A binder for this site on the fibrillarin-like rRNA/tRNA 2'-O-methyltransferase of Staphylothermus marinus had to cover exposed hydrophobic side chains while accommodating the charges and backbone groups around them. Such polar groups are costly to strip of water unless they find new partners.

Target sequence: MSQVVNIKPHEKYYGVYIVELEDGSVKLATKNLVPGHRVYGERLYRWGGEEYREWNLYRSKLAGALANGLAEQPIREGHSILYLGVATGTTASHISDIVGPTGRIFSVEFAPRVMREFVLVADIRKNLYPILGDARKPKEYRHLVEMVDGIYADIAQPEQAAIVADNADYFLKDNGYLLLAIKARSIDVTKEPSEIYRREINTLKERGFEIIDVVHLEPYDKDHAMVYARYKRK

Starting minibinder sequence: MTDKEVAKRILHIQFSDRIPLQADGLDALLDEDSLSEDVLEEWARLAGADPEDLPDVLAAFVRFMKRNPHYVDYYRRLFEAQ

The predicted pose of the binder on its target:
């Protein structure tokens, strides 16, 4: 296991750190909200009296987007976030580090078995607020979510943009941000987005989103892109 | 709202369409860390309603709320502001 040579704040992304290893490799990390706690078996680094969690580029689409040059990481300390499709909490736990103890992540997951695992993470990470719910039906959990600064969405559904927009209508503040993992064919191969990708982007635009950036996730995820957008409430 | 009233509302919002929980069974679960034989028998009757471990996640949520008063406190404030 290669030893740490240095850990420093990322020059571009708030709450993200660069870990420099003896073998010359570089890793992304977040500062551990709960020192000693691992969520998905990630490496912990101790440096300068602090603890950092390695942010695996192949396990987190957000990490992959940052590694591939996302124009901005909009998440800040104290933010409230609605997370659609939280799964067992890999990416959510790193966002948990960034928003800190005063932030809140309303974490929607449909599958009971998956939510049972996520609740174990929330028991330790107190800024995670689990919601067993169907993201396609935000009306059903509307009383469990405040107005949020941002939405993070990674849902295994072909019509994600409409789902996201319905949730934004209920919960997303004016000028709030969206980070959406969208299924897309490799843009580098054809230079043209797929019909599904184009339709999803158009739906976001029609529903009040201004697209700021789209980052392809290859090599970390060959089938997705990360969409970064801002929301204008009507 | 009491802690118990808040916890019941949180659980109803998330589970009532999937498990027809009776108030008495929910009271027993919220009042004790271990389930009585009466509650276990009631829960076993309901366990076949969803093959995806719904009773297990319900128990996980109850334990979670007991261990995390900040969660219940937050929702009390949210519900009372409405």
């Amino acid at each position: 296991m290669s030893q740490v040579v240095n850990i420093k704040p990322h020059e571009k992304y708030y709450g993200v750190y660069i870990v420099e290893l003896e073998d010359g490799s570089v890793k992304l990390a977040t500062k551990n909200l709960v020192p000693g706690h691992r969520v998905y078996g990630e490496r912990l680094y101790r440096w300068g009296g602090e603890e950092y969690r390695e942010w695996n580029l192949y396990r987190s689409k957000l990490a992959g987007a940052l590694a591939n040059g996302l124009a901005e990481q909009p998440i800040r300390e104290g933010h409230s976030i609605l997370y659609l499709g939280v799964a067992t909490g890999t990416t959510a736990s790193h966002i948990s580090d960034i928003v800190g103890p005063t932030g809140r992540i309303f974490s929607v997951e449909f599958a009971p078995r998956v939510m049972r695992e996520f609740v174990l993470v929330a028991d330790i990470r107190k800024n995670l607020y689990p919601i067993l719910g169907d993201a396609r039906k935000p009306k059903e959990y509307r009383h469990l979510v405040e107005m949020v600064d941002g939405i993070y969405a990674d849902i295994a559904q072909p019509e994600q943009a409409a789902i996201v927009a319905d949730n934004a209508d209920y919960f997303l503040k004016d000028n709030g941000y969206l980070l959406l993992a969208i299924k897309a064919r490799s843009i580098d191969v054809t230079k043209e987005p797929s019909e599904i990708y184009r339709r999803e982007i158009n739906t976001l635009k029609e529903r009040g989103f201004e697209i700021i950036d789209v980052v392809h996730l290859e090599p970390y995820d060959k089938d997705h892109a990360m969409v970064y957008a801002r929301y204008k409430r009507k | 709202m009491t802690d118990k009233e808040v916890a019941k509302r949180i659980l109803h919002i998330q589970f009532s369409d999937r498990i027809p929980l009776q108030a008495d069974g929910l009271d027993a679960l919220l009042d004790e860390d271990s389930l009585s034989e009466d509650v276990l028998e009631e829960w076993a009757r309901l366990a076949g309603a969803d093959p995806e471990d719904l009773p297990d996640v319900l128990a996980a949520f109850v334990r979670f709320m007991k261990r995390n008063p900040h969660y219940v406190d937050y929702y009390r404030r949210l519900f009372e502001a409405q």

All structures and binding effects described here were inferred by computation, not observed in experiments. The binder had 82 residues, so every residue numbered above 100 belongs to the target. Initially, binder helix 1 lay against L132 and L144, helix 4 followed the target helix from P112 to D123, and helix 5 covered Y129 and L144.

The first design carried F61S/Y71M. In helix 4, F61 had packed against M115, V119 and P130; in helix 5, Y71 had touched Y129 and P130 and hydrogen-bonded to the latter's backbone. The design ranked worse. Methionine kept the packing without the bond, while serine made no steady contact, probably leaving a hydrophobic patch uncovered.

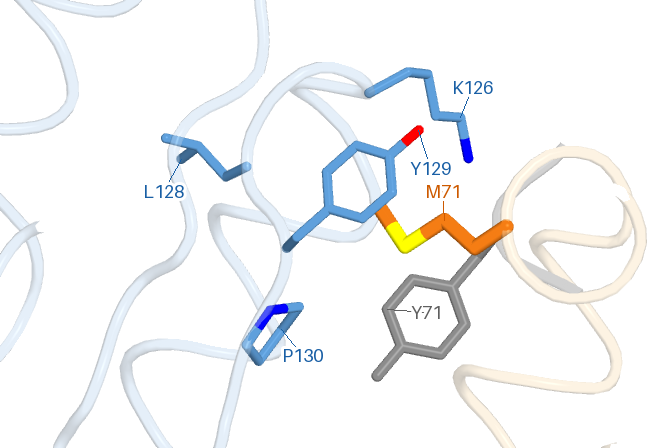
Y71M beside Y129 and P130, with the old side chain gray, the new one orange and target residues blue. Throughout, dashed lines are the polar contacts of just the one model drawn; some don't hold up in repeat predictions, and the text doesn't count them.

Next came I13E/Q14F/P55V/L78R. I13, Q14 and L78 had all touched L144, Q14 also met I131 and L132, and P55 had no steady partner. The changes were predicted to improve binding, and this became the working design. E13 hydrogen-bonded to H143, F14 lay against I131 and L132, and R78 bonded to the backbone of H143 and V145. Arginine's several donors plausibly suited these carbonyls, though no change could be credited alone.

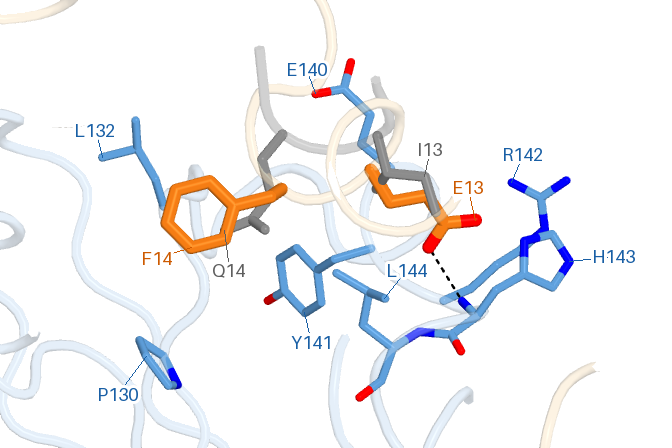
Q14F and I13E near target L132, H143 and L144.

R67K/H70W/Y74R/R78L altered a salt bridge to D123, a backbone bond to K126, packing against R104, F106 and Y129, and R78's backbone bonds, respectively. It ranked far worse. No reliable bound arrangement emerged, so contacts could not explain the result.

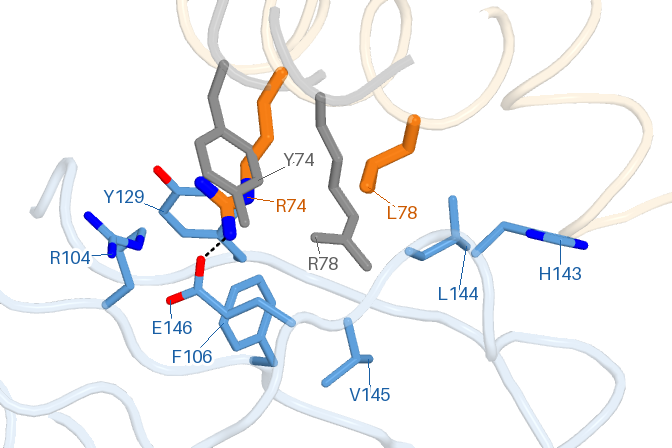
Y74R and R78L with target R104, F106, Y129 and E146.

Of the residues changed in A23E/E32T/P51D/V57A, only V57 had steadily touched the target, at P112, M115 and R116. This design ranked better and was carried forward. The smaller A57 reached only P112, leaving the gain unexplained by contacts.

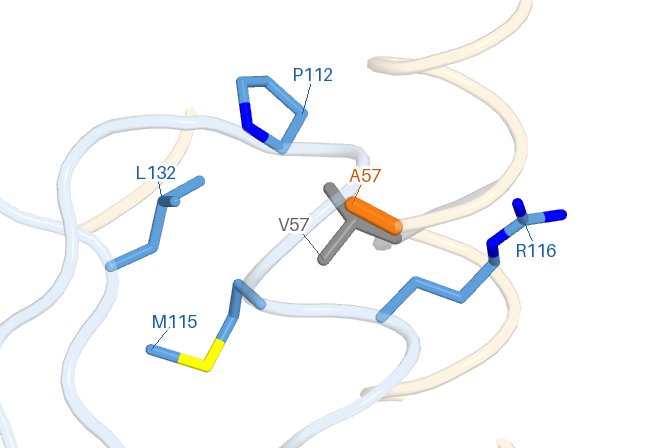
V57A facing target P112, M115 and R116.

E13D/F61G shortened E13, then resting against L144, and removed the ring that covered M115, V119, P130 and L132. The pair was predicted to impair binding. D13 bonded to H143, but G61 had no lasting contact. Glycine probably sacrificed both hydrophobic burial and helix stability.

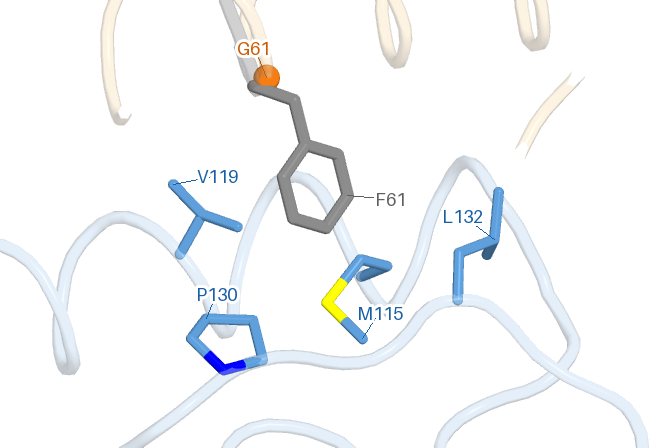
F61G opposite target M115, V119, P130 and L132.

In R67H/H70I/Y75W/R78M, the old residues had supplied the D123 salt bridge and backbone bonds to K126, L144, H143 and V145. The result ranked worse. H67 hydrogen-bonded to D123 and W75 kept the L144 bond, but I70 and M78 offered only packing, apparently a poor substitute for polar partners at the target's backbone.

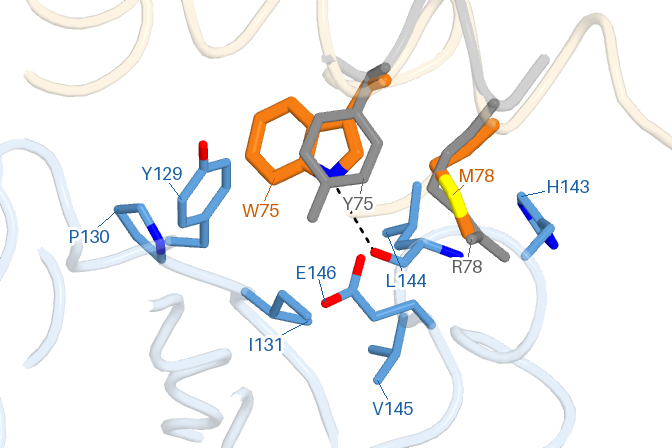
R78M and Y75W beside target Y129, L144, V145 and E146.

L54V/R67Y/Y71M/R78I changed a leucine touching P112, the arginine paired with D123, and two donors to the target backbone. It was predicted to diminish binding. V54 and M71 still packed, but Y67 and I78 only grazed the target. Losing the salt bridge and backbone bonds was a likely cause.

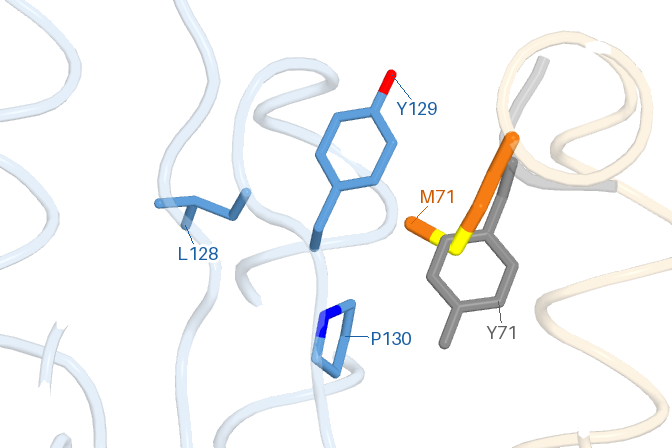
Y71M near target L128, Y129 and P130.

Before E13I/E37D/A57L/F61M, E13 had touched L144, E37 nothing steadily, A57 P112, and F61 the patch around V119. The ranking hardly moved, and the working design stood. M61 made scant contact, but L57 spread across P112, M115, R116 and L132, perhaps compensating from one helical turn away.

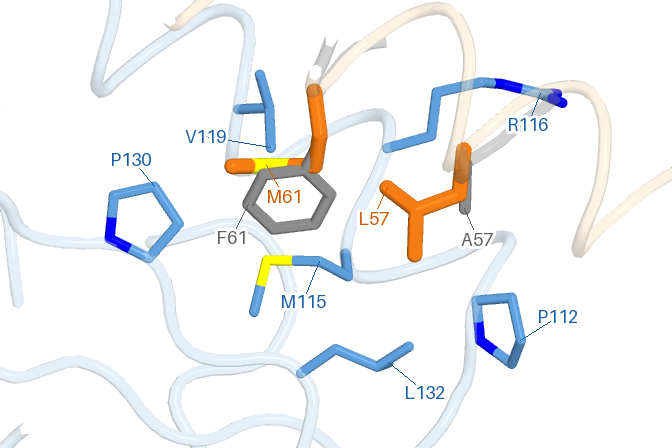
A57L and F61M with target P112, M115, V119 and L132.

F64Y/Y71E changed two rings flanking P130: F64 also touched V119, A122 and D123, and Y71 touched Y129. Predicted binding was essentially unchanged. E71 lost the P130 backbone bond, while Y64 kept its packing and gained a bond to the L128 backbone. Either one bond offset the other, or Y71's mattered little.

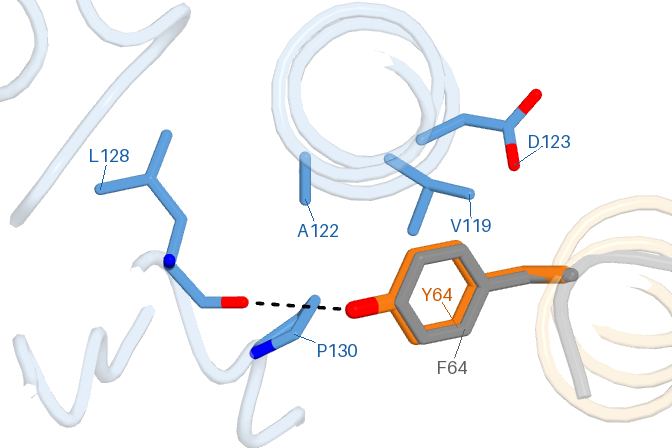
F64Y among target V119, A122, D123, L128 and P130.

F61L/Q82E replaced the ring on the hydrophobic patch and the terminal glutamine bonded to H143. The design ranked about the same and was not kept. E82 preserved the bond, and L61 still covered M115 and V119, suggesting that an aliphatic side chain could serve here.

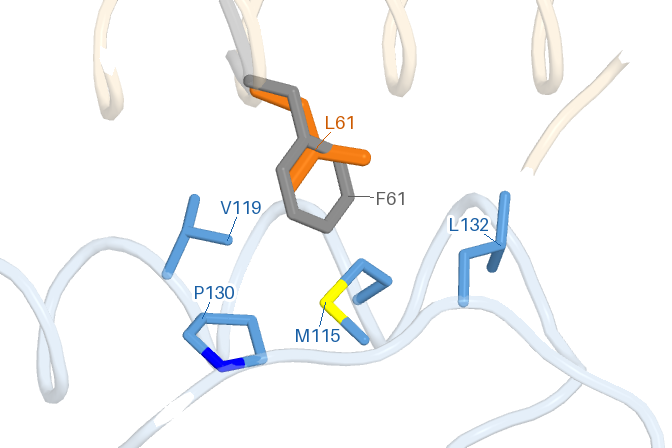
F61L facing target M115, V119, P130 and L132.

In F14Q/L54D, the phenylalanine had lain against I131, L132 and L144, and the leucine against P112. Neither gain nor loss was predicted. D54 scarcely reached P112, while Q14 regained its bond to the L132 backbone, possibly a fair exchange for aromatic packing.

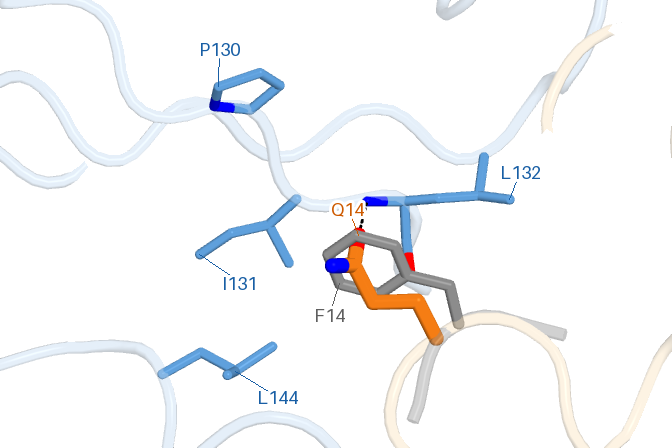
F14Q beside target I131, L132 and L144.

F14R/A60L/F61L/R78L changed two rings touching L132, an alanine against R116, and the arginine bonded to H143 and V145. Together they were predicted to impair binding. R14 found backbone partners at L132 and E140, and L60 reached M115 and V119, but L61 lost steady contact and L78 merely touched L144. Those losses probably outweighed the gains.

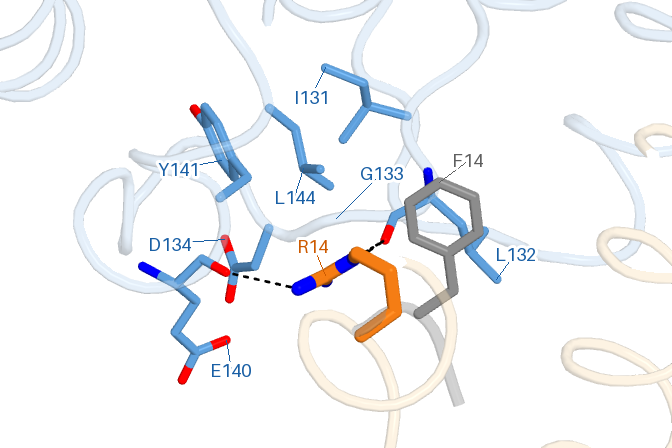
F14R near target L132, E140 and L144.

L54D/Q82E combined two earlier changes, at residues that had touched P112 and H143, respectively. It ranked slightly better and became the working design. D54 only brushed P112, E82 kept the H143 bond, and binder R18 settled against P112 and L132. An acid near the target's R113 and R116 may have helped, but the contacts gave no firm explanation.

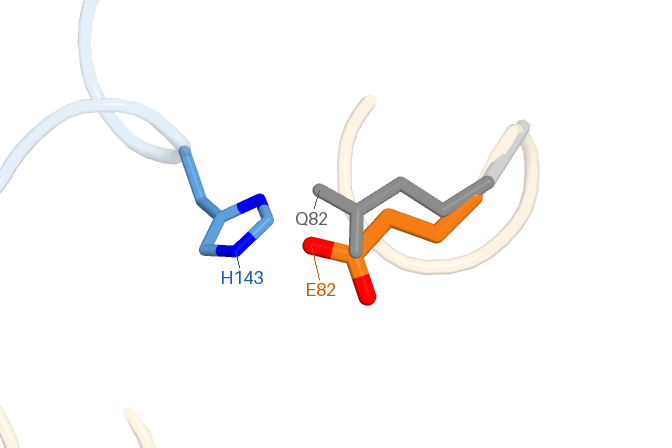
Q82E next to target H143.

L21F/S36E/D54L/A57V changed two loop residues without steady partners and two helix 4 residues beside P112. The design ranked level with the working design. L54 and V57 recovered their original packing, which suggested that more coverage here brought little net benefit.

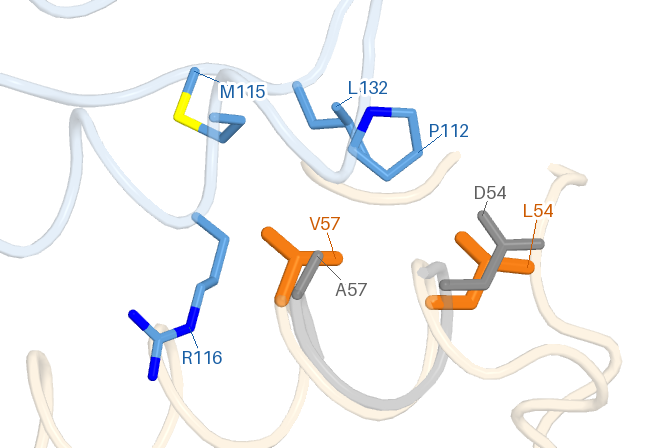
A57V and D54L opposite target P112, M115 and R116.

In L46A/A57L/F61M/Y74F, L46 had lacked steady contact, A57 and F61 had faced the target helix, and Y74 had hydrogen-bonded to E146. Predicted binding stayed about the same. L57 again spread out as M61 withdrew. F74 still covered R104, F106 and Y129, so the hydroxyl seemed dispensable.

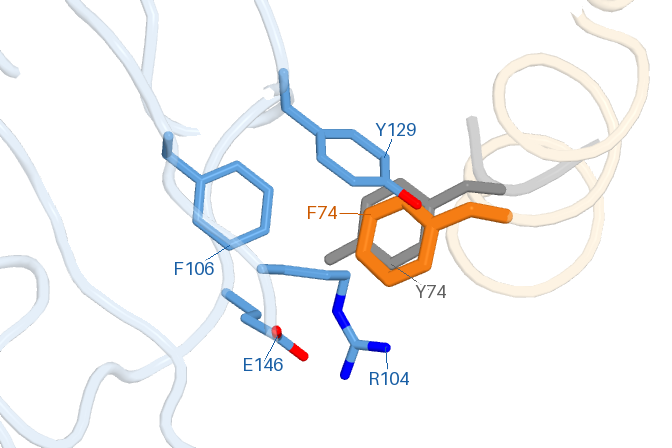
Y74F among target R104, F106, Y129 and E146.

A60L/Y75I replaced the alanine against R116 and the tyrosine bonded to the L144 backbone. These changes were predicted to diminish binding. Both new residues kept their packing partners, but isoleucine could not supply the bond, and F61 lost M115. The missing donor or crowding by L60 could have been responsible.

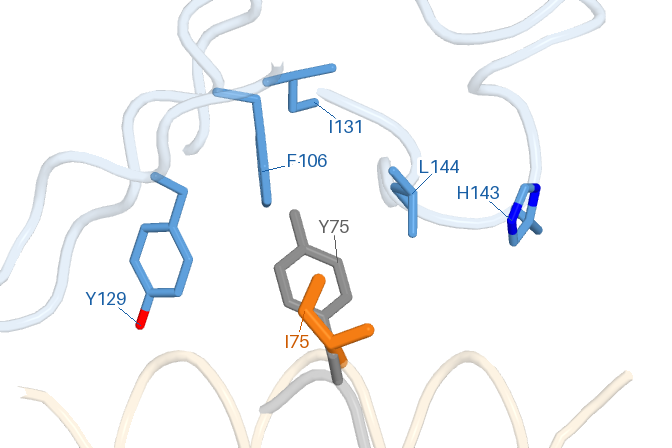
Y75I near target Y129, H143 and L144.

F15M/F64Y changed one ring lying on L132 and another spanning V119, A122, D123 and P130. The ranking was much the same. Both replacements retained that packing, probably explaining the tolerance, although Y64 made no L128 bond this time.

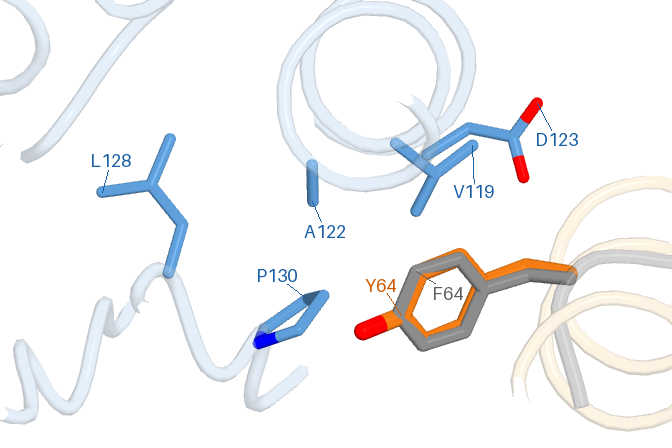
F64Y with target V119, D123, L128 and P130.

A57D/F61M/H70E/E82Y altered contacts with P112, the hydrophobic patch, the K126 backbone and H143, respectively. It ranked worse. D57 formed a salt bridge with R116, but M61 touched only M115, E70 left K126, and Y82 packed against H143 without bonding. The added charge pairing apparently could not repay those losses.

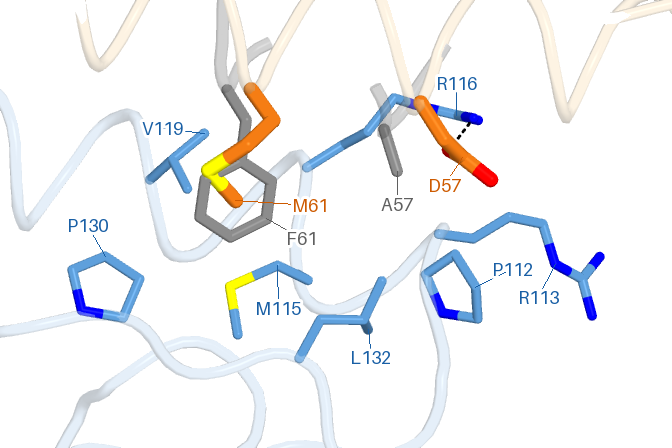
F61M and A57D facing target P112, M115, R116 and V119.

The best design overall was the one produced by L54D/Q82E. It carried I13E/Q14F/A23E/E32T/P51D/L54D/P55V/V57A/L78R/Q82E and ranked far better than the start, with a confidently modelled interface.

Final sequence: MTDKEVAKRILHEFFSDRIPLQEDGLDALLDTDSLSEDVLEEWARLAGADDEDDVDALAAFVRFMKRNPHYVDYYRRRFEAE

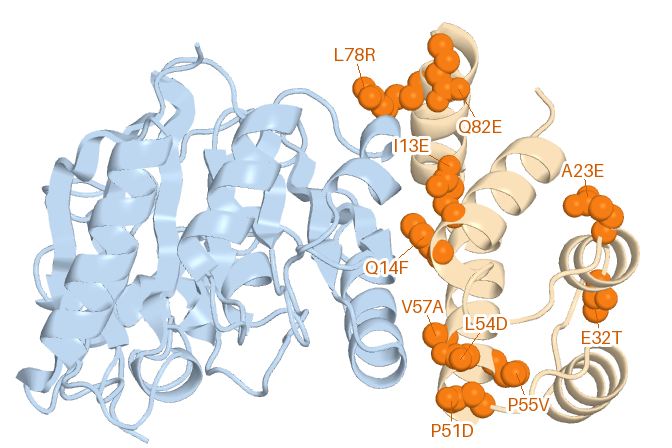
The final complex, with the target pale blue, the binder pale orange and side chains differing from the start as orange spheres.

The predictions favored a hydrophobic center: a large nonpolar residue at binder position 61 over M115 and V119, an aromatic ring at 64, and nonpolar packing from 15 onto L132. Position 14 accepted phenylalanine or glutamine, and 74 tyrosine or phenylalanine. Around this center, they favored side chains that hydrogen-bonded to the target backbone, especially H70, Y75 and R78, along with R67 against D123 and acids facing R113 and R116. Because changes came in groups, these assignments remained inferences. The predictions argued against serine or glycine at 61, nonpolar replacements for R78, and possibly leucine at 60, while extra bulk at 54 and 57 offered no evident advantage.